The target was a nucleoside deoxyribosyltransferase from unclassified Caudoviricetes.

Target sequence: MIAYLAGPMTGYPRWNFDAFDEAAAKLRRRGFTVLSPAEMDRANGFNPDAPVEDYTLEDRQKALRADLNAVIRVAEAVVYLPGSEDSTGANLEMSVALAIGKPVVPLAYALLKGTSL

Starting minibinder sequence: MLSREQLRRLFRMFMKGFKQFKEIFGLDDDDDDDGDDDDDELFRRVKEAFMEAIKEIIYYLKNNQ

Predicted structure:
Amino acid sequence: MIAYLAGPMTGYPRWNFDAFDEAAAKLRRRGFTVLSPAEMDRANGFNPDAPVEDYTLEDRQKALRADLNAVIRVAEAVVYLPGSEDSTGANLEMSVALAIGKPVVPLAYALLKGTSL
Amino acid sequence: MLSREQLRRLFRMFMKGFKQFKEIFGLDDDDDDDGDDDDDELFRRVKEAFMEAIKEIIYYLKNNQ
């Protein structure tokens, strides 16, 4: 099962990358194929240690387009991290998934159920 | 089974998501762009799915008074 990770990034230390990486490792041990925005952003040259002032609205919209393409085209489910309810980007990703009939579940639930969720 | 309050929260989530989705992908309600691109068709279907989800929530809110 291909799972997209949703979670808060803006305003977190190092854009919350450690939390995304830990969640991806846990899900992969349960047999998931994982799409992580932290991995995607690093692959595109994003620097989580750069000053926040360098991150533009255009950068955010580019990232959201790439992330939403992954949710719509590739992911079979969205798995969300703690704090996602307060994240505009995570809520958008979850709303898209729910609208098109894809499962949206908390990380703890996905780890409990495994790929048969 | 969702409560009335959960339905209102879901409605607000979908309304906000719908607006943001249209802004990010440059979609409008008149859809005068050519539909030859598979990406354009896919995203129009997502837009329609939002509209159907919103209509369904409104229906349940009206009928659970």

All structures and binding outcomes described here were computed, and none was measured.

## Mutant 1: G17S+I24L

In the binder's first helix, G17 only grazed target L92 and S95, while I24 lay against target L64, R65 and L68. Following G17S+I24L, the binder was predicted to bind more strongly, and it became the template for further mutations.

S17 rested on target L92 and hydrogen-bonded to S95, and L24 met target Q61, L64 and R65. Binder M13 lost target M94, S95 and L98. Serine plausibly filled a small gap while supplying a polar partner, but neither mutation was tested alone.

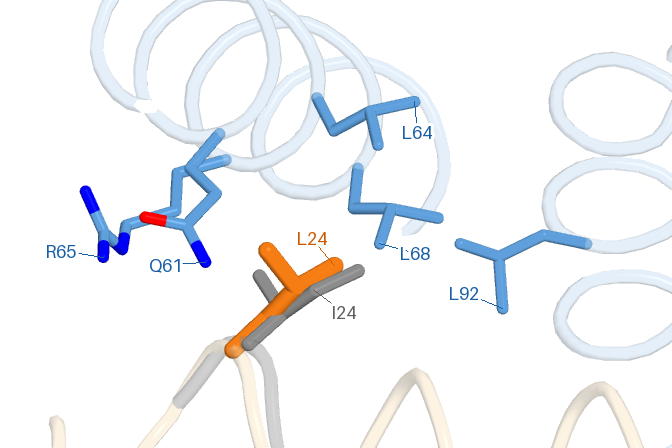
I24L is shown among target Q61, L64, R65, L68 and L92, with the old side chain gray, the new one orange and target residues blue. In every panel, a dashed line is a polar contact in that particular model; the text follows the consensus of the predictions, so the two can differ.

## Mutant 2: M13E+S17D

Binder M13 touched target N91, and S17 engaged target L92 and S95. In the M13E+S17D mutant, predicted recognition of the target was far poorer than in the template.

No reliable binding arrangement emerged. Two carboxylates were probably costly to strip of water against these uncharged target residues.

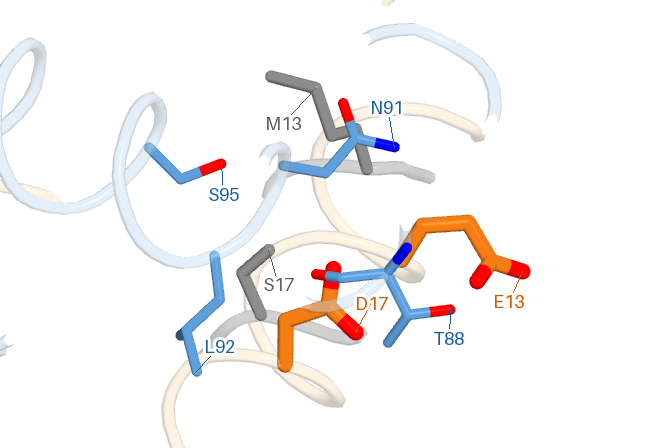
M13E+S17D is overlaid on the template's pose near target T88, N91, L92 and S95.

## Mutant 3: F14Y+L42A

F14, in the binder's first helix, covered target S95 and L98, while L42, in the second, leaned on target I72 and R73. Modelling target binding for F14Y+L42A gave a large loss relative to the template.

Y14 kept the same partners, but A42 hardly reached its own. Binder F43 gained target N69, A49 gained target I100, and M13 lost target N91. Reduced nonpolar packing at 42 or a poorly accommodated hydroxyl at 14 could have been responsible.

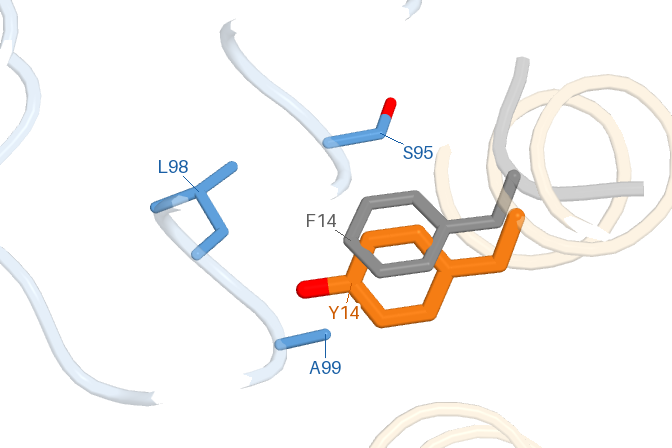
F14Y is shown beside target S95, L98 and A99.

## Mutant 4: G35D+K47Y

Neither G35, in the binder's connecting loop, nor K47, in its second helix, had a lasting contact with the target. After G35D+K47Y, the computed affinity was much lower.

The new residues also stayed off the target, and binder F43 gained target N69, so the contacts did not explain the loss. An aspartate replacing a flexible glycine in an already acidic loop may have strained the binder itself.

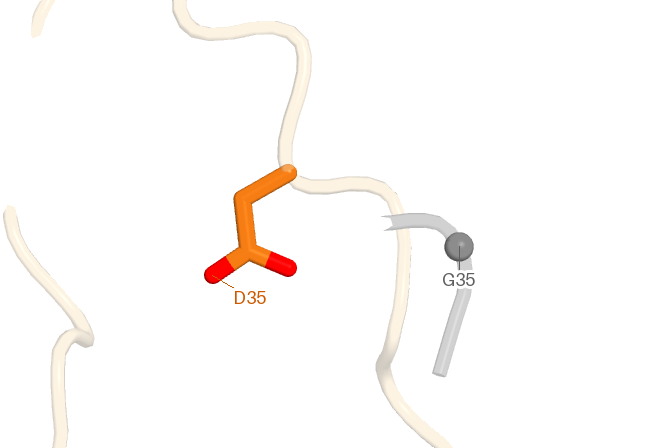
G35D is shown with the template laid onto the mutant's pose and no target residue near enough to draw.

## Mutant 5: L24F+F50S

Binder L24 sat against target Q61, L64 and R65, and F50, in the second helix, covered target S95, V96 and A99. Once the binder acquired L24F+F50S, the complex was expected to be far less stable.

The binder could not be placed with confidence. Serine likely left a nonpolar patch uncovered, and phenylalanine may have crowded position 24.

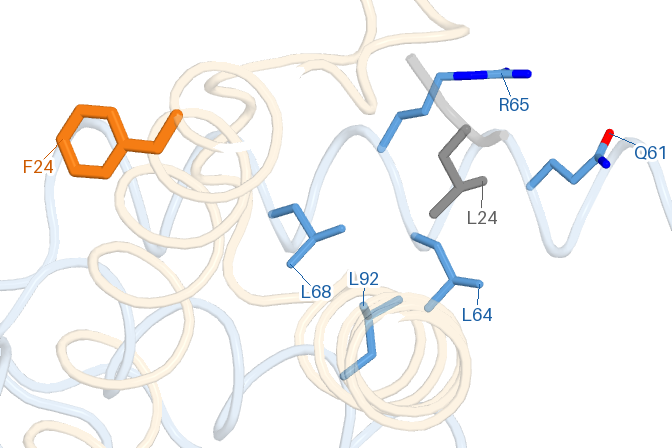
L24F is overlaid on the template's pose among target Q61, L64, R65, L68 and L92.

## Mutant 6: R8A+F14I+D34A

Binder R8, in the first helix, and D34, in the loop, had no regular target partners, whereas F14 contacted target S95 and L98. Placed in the template, R8A+F14I+D34A seemed strongly unfavorable to predicted binding.

There was no dependable pose to inspect. The shorter, branched isoleucine may have failed to replace the flat ring, although the alanines could also have contributed.

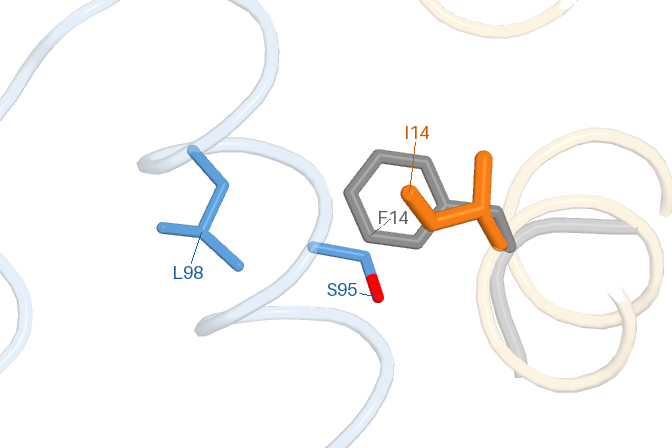
F14I is shown next to target S95 and L98.

## Mutant 7: S17R+F21H+F25E

Along the binder's first helix, S17 bonded to target S95, F21 lightly brushed target L68, I72, L92 and V96, and F25 lay on target R65 and L68. Following S17R+F21H+F25E, the binder was predicted to bind much more weakly.

Its position on the target was unresolved. Arginine was probably too large for the serine's space, and two polar replacements for phenylalanine likely suited this leucine-rich surface poorly.

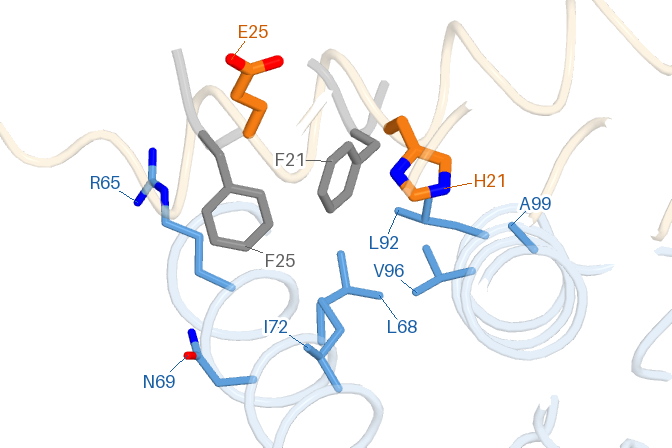
F21H+F25E is overlaid on the template's pose near target R65, L68, I72, L92 and V96.

## Mutant 8: L24F+F25L+F43Y

Binder L24 and F25 together covered target Q61, L64, R65 and L68, and F43, in the second helix, touched target I72. In the L24F+F25L+F43Y mutant, modelled recognition was far poorer than in the template.

No convincing complex was obtained. All three replacements were largely hydrophobic, which suggested that shape mattered as well as greasiness, though the added hydroxyl was another suspect.

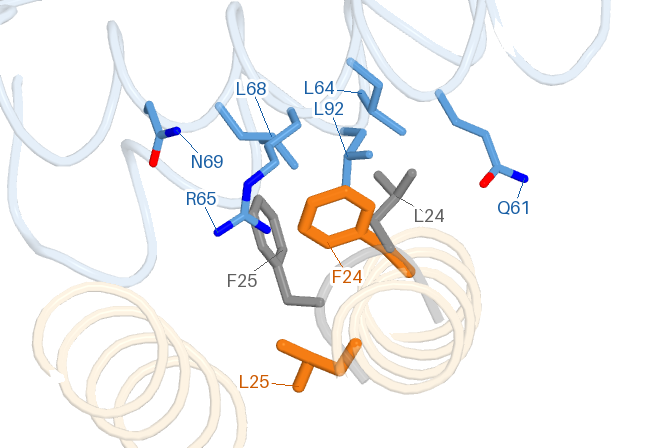
L24F+F25L is shown with target Q61, L64, R65, L68, N69 and L92.

## Mutant 9: D39R+V46I+A49Y

In the binder's second helix, D39 formed a salt bridge with target R73, V46 touched target I72 and I100, and A49 skimmed target A99 and I100. Computing target binding for D39R+V46I+A49Y showed a large loss against the template.

R39 scarcely met target R73, I46 added target V96 and A99, and Y49 lay on target S95, L98 and A99. Binder K16, F21 and R45 also gained contacts, but F14 lost both its partners and S17 its hydrogen bond. The tyrosine may have displaced F14, compounding the loss of the salt bridge.

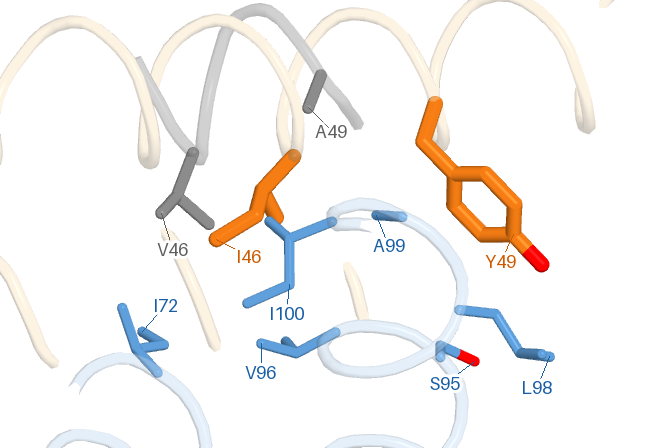
V46I+A49Y is shown against target I72, S95, V96, L98, A99 and I100.

## Mutant 10: F25H+D39E

Binder F25 rested on target R65 and L68, and D39 paired with target R73. After F25H+D39E, the predicted affinity was much lower.

The binding geometry was uncertain. Because glutamate preserved the charge, the smaller, more polar ring at 25 was the likelier cause, though the two effects were not separated.

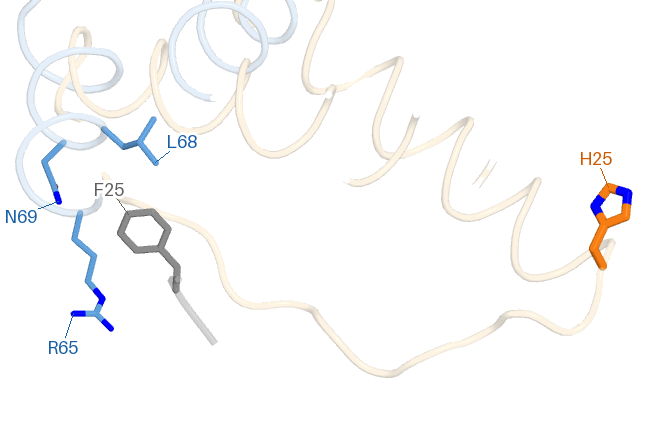
F25H is overlaid on the template's pose beside target R65, L68 and N69.

## Mutant 11: Q20L+F50M+Q65A

Binder Q20, in the first helix, touched target L92, F50 covered target S95, V96 and A99, and the terminal Q65 had no steady partner. With Q20L+F50M+Q65A in the binder, the complex was predicted to be more stable, and this mutant became the template.

L20 kept target L92, M50 kept target V96 and A99, and A65 remained free. Binder K16 gained a hydrogen bond to target T88, and F21 settled onto target L68 and V96. Leucine plausibly matched its nonpolar neighbor better, and flexible methionine may have let the helices seat more closely, but no single mutation could be credited.

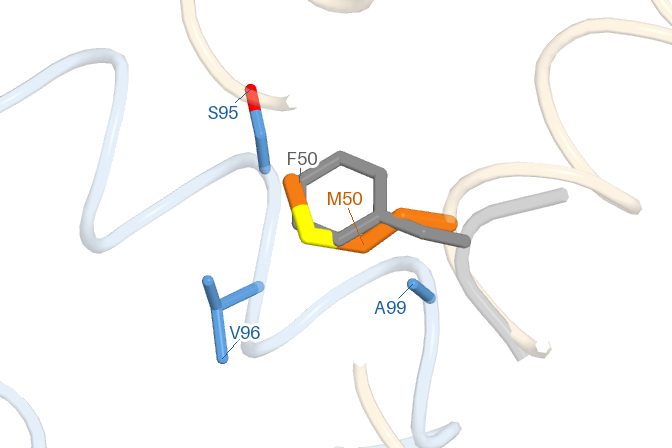
F50M is shown facing target S95, V96 and A99.

## Mutant 12: F14W+L20R+F25S

In the new template, F14 contacted target S95 and L98, L20 target L92, and F25 target R65 and L68. In the prediction, F14W+L20R+F25S appeared highly unfavorable to binding.

W14 added target A99, R20 kept target L92 but approached the like-charged target R60, and S25 made only a backbone hydrogen bond to target R65. Binder K16, F21 and L24 lost target T88, I72 and R65, respectively. Charge repulsion and the missing ring at 25 were plausible causes.

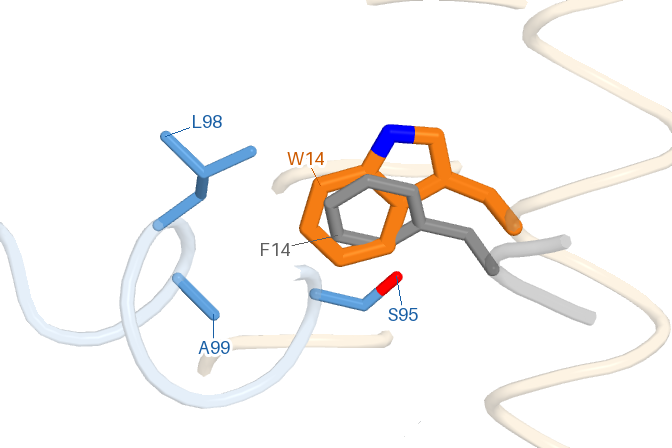
F14W is shown beside target S95, L98 and A99.

## Mutant 13: S3T+F11L

Binder S3, near the amino terminus, and F11, in the first helix, made no persistent target contact. Following S3T+F11L, the binder was predicted to bind about as strongly as before, and the template was kept.

Both positions stayed outside the interface, which probably explained their tolerance. Binder M13 picked up target S95 without evident benefit.

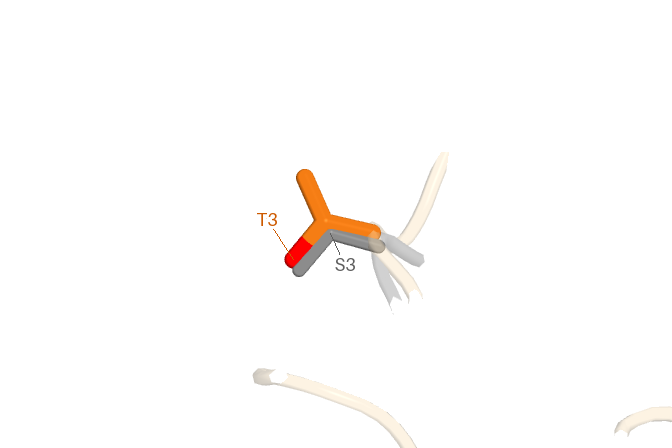
S3T is shown with no target residue close enough to draw.

## Mutant 14: S17G+G26D+Y59D

Binder S17 touched target L92 and bonded to S95, while G26 in the binder's loop and Y59 in its second helix had no steady partners. In the S17G+G26D+Y59D mutant, computed recognition was poorer than in the template.

G17 only grazed target N91, L92 and S95, and neither aspartate engaged the target. Binder K16 traded its bond to target T88 for packing against N91, F21 lost target I72, and M13 and L20 gained target M94 and L64, respectively. The result fitted a useful role for the serine's hydrogen bond without isolating it.

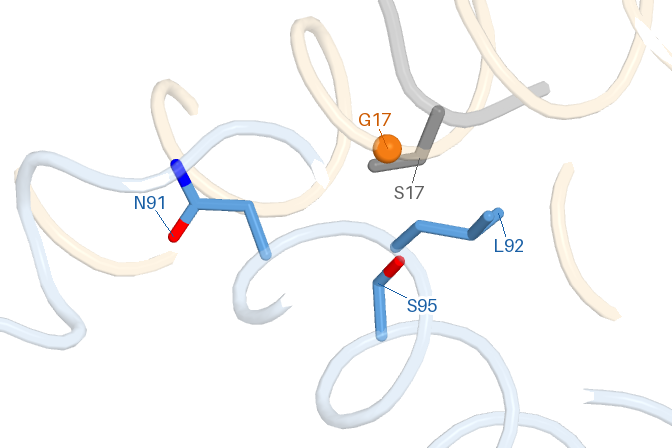
S17G is shown near target N91, L92 and S95.

## Mutant 15: M13S+L20K+F25E

Binder M13 met target N91, L20 met target L92, and F25 met target R65 and L68. When target binding was modelled for M13S+L20K+F25E, the result was a large loss relative to the template.

No trustworthy pose was found. Removing three hydrophobic side chains likely cost more than glutamate could recover by pairing with target R65.

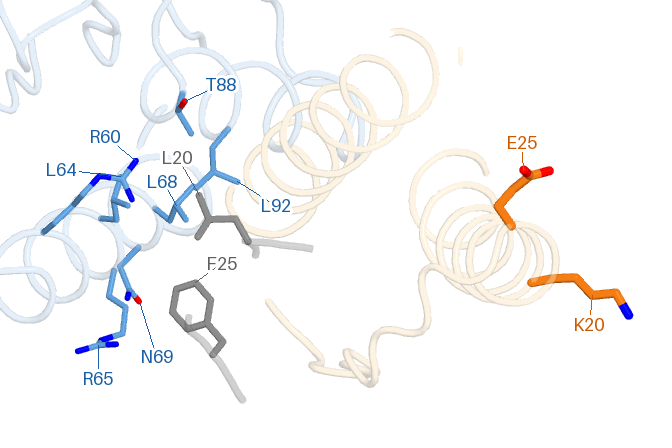
L20K+F25E is overlaid on the template's pose near target R60, L64, R65, L68 and L92.

## Mutant 16: E5A+M15T

E5 and M15, in the binder's first helix, had no lasting target contacts. After E5A+M15T, the predicted affinity was about the same, and the mutations were not retained.

Neither new residue engaged the target, which likely accounted for the neutral result, although binder L20 lost its contact with target L92.

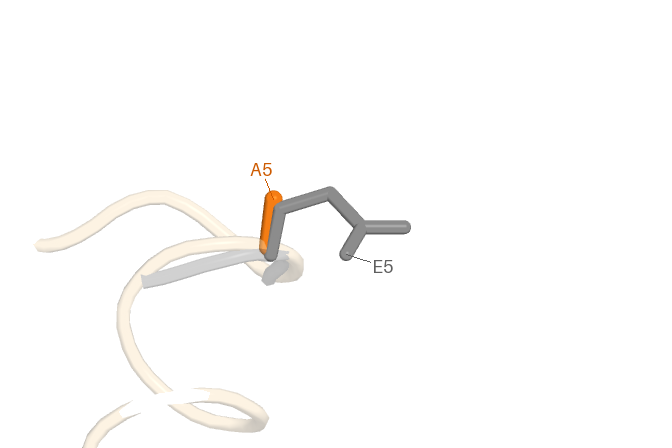
E5A is shown with no target residue within drawing range.

## Mutant 17: M15T+K55Q

Like M15, K55 in the binder's second helix lay outside the interface. With the binder carrying M15T+K55Q, the complex was expected to be about as stable as before, so the template stood.

The contacts were unchanged. A second neutral result involving M15T suggested that this position did not need methionine.

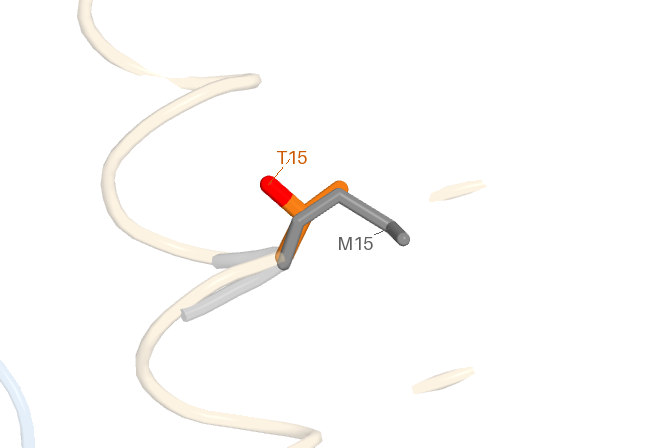
M15T is shown without target residues, none being close enough.

## Mutant 18: L24Q+F25Y+A49V

Binder L24 lay against target Q61, L64 and R65, with a backbone hydrogen bond to the last. F25 touched target R65 and L68, and A49 touched target A99. Introduced into the template, L24Q+F25Y+A49V seemed very unfavorable to modelled binding.

The mutant had no well-defined placement. Added polarity at 24 and 25 may have weakened their packing, or valine may have crowded the close approach at 49.

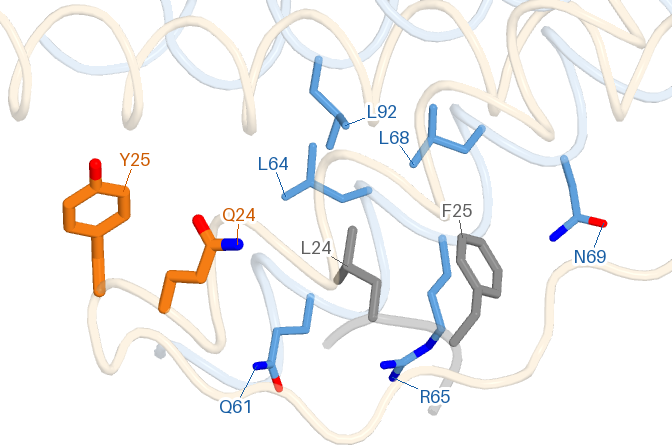
L24Q+F25Y is overlaid on the template's pose among target Q61, L64, R65, L68, N69 and L92.

## Mutant 19: F14I+M15T+F43N

Binder F14 covered target S95 and L98, M15 had no steady partner, and F43 rested on target N69 and I72. Following F14I+M15T+F43N, the binder was predicted to bind far more weakly.

New contacts could not be assigned reliably. Since M15T had been tolerated twice, the loss of one or both aromatic rings was the probable cause.

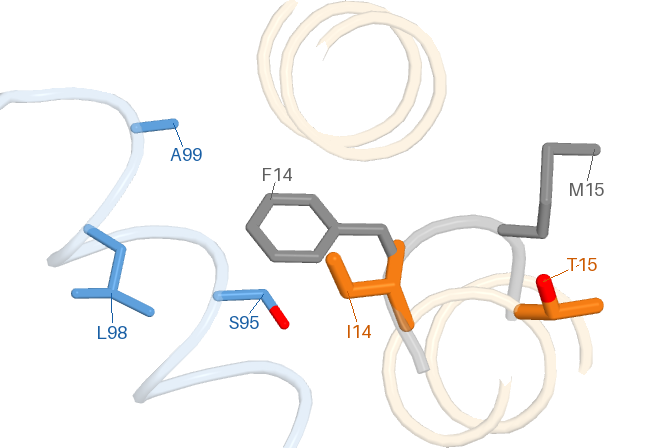
F14I+M15T is shown with target S95, L98 and A99.

## The final design

The best design by predicted binding was mutant 11, which carried G17S+Q20L+I24L+F50M+Q65A relative to the start and had a confidently modelled interface.

Final sequence: MLSREQLRRLFRMFMKSFKLFKELFGLDDDDDDDGDDDDDELFRRVKEAMMEAIKEIIYYLKNNA

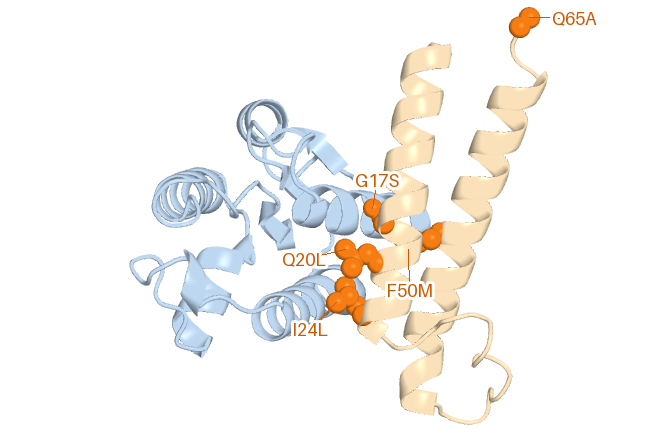
The whole final complex is shown with the target pale blue, the binder pale orange and the side chains that differ from the start as orange spheres.

## What the predictions favored

The predictions favored a mostly hydrophobic two-helix face over the target's helical residues L64, L68, I72, L92, V96, L98, A99 and I100. On the binder's first helix, that meant phenylalanines at 14, 21 and 25, leucines at 20 and 24, and methionine at 13. A small serine at 17 and a lysine at 16 supplied hydrogen bonds to target S95 and T88, respectively. On the second helix, nonpolar L42, F43 and V46 surrounded target I72, while small A49 and flexible M50 covered target A99. Binder D39's earlier salt bridge to target R73 was not among the final contacts.

Because mutations always came in groups, the preferences at single positions remained inferences. The predictions disfavored mutants that put charge at binder positions 13, 17, 20 or 25, enlarged A49, or put small or polar residues at 42, 43 or 50. Every mutant that replaced F14, L24 or F25 fared far worse, even with a similar side chain. The changes tried at 3, 5, 11, 15 and 55 were tolerated without gain, but both mutants that turned a loop glycine into aspartate lost predicted binding, which favored keeping G26 and G35.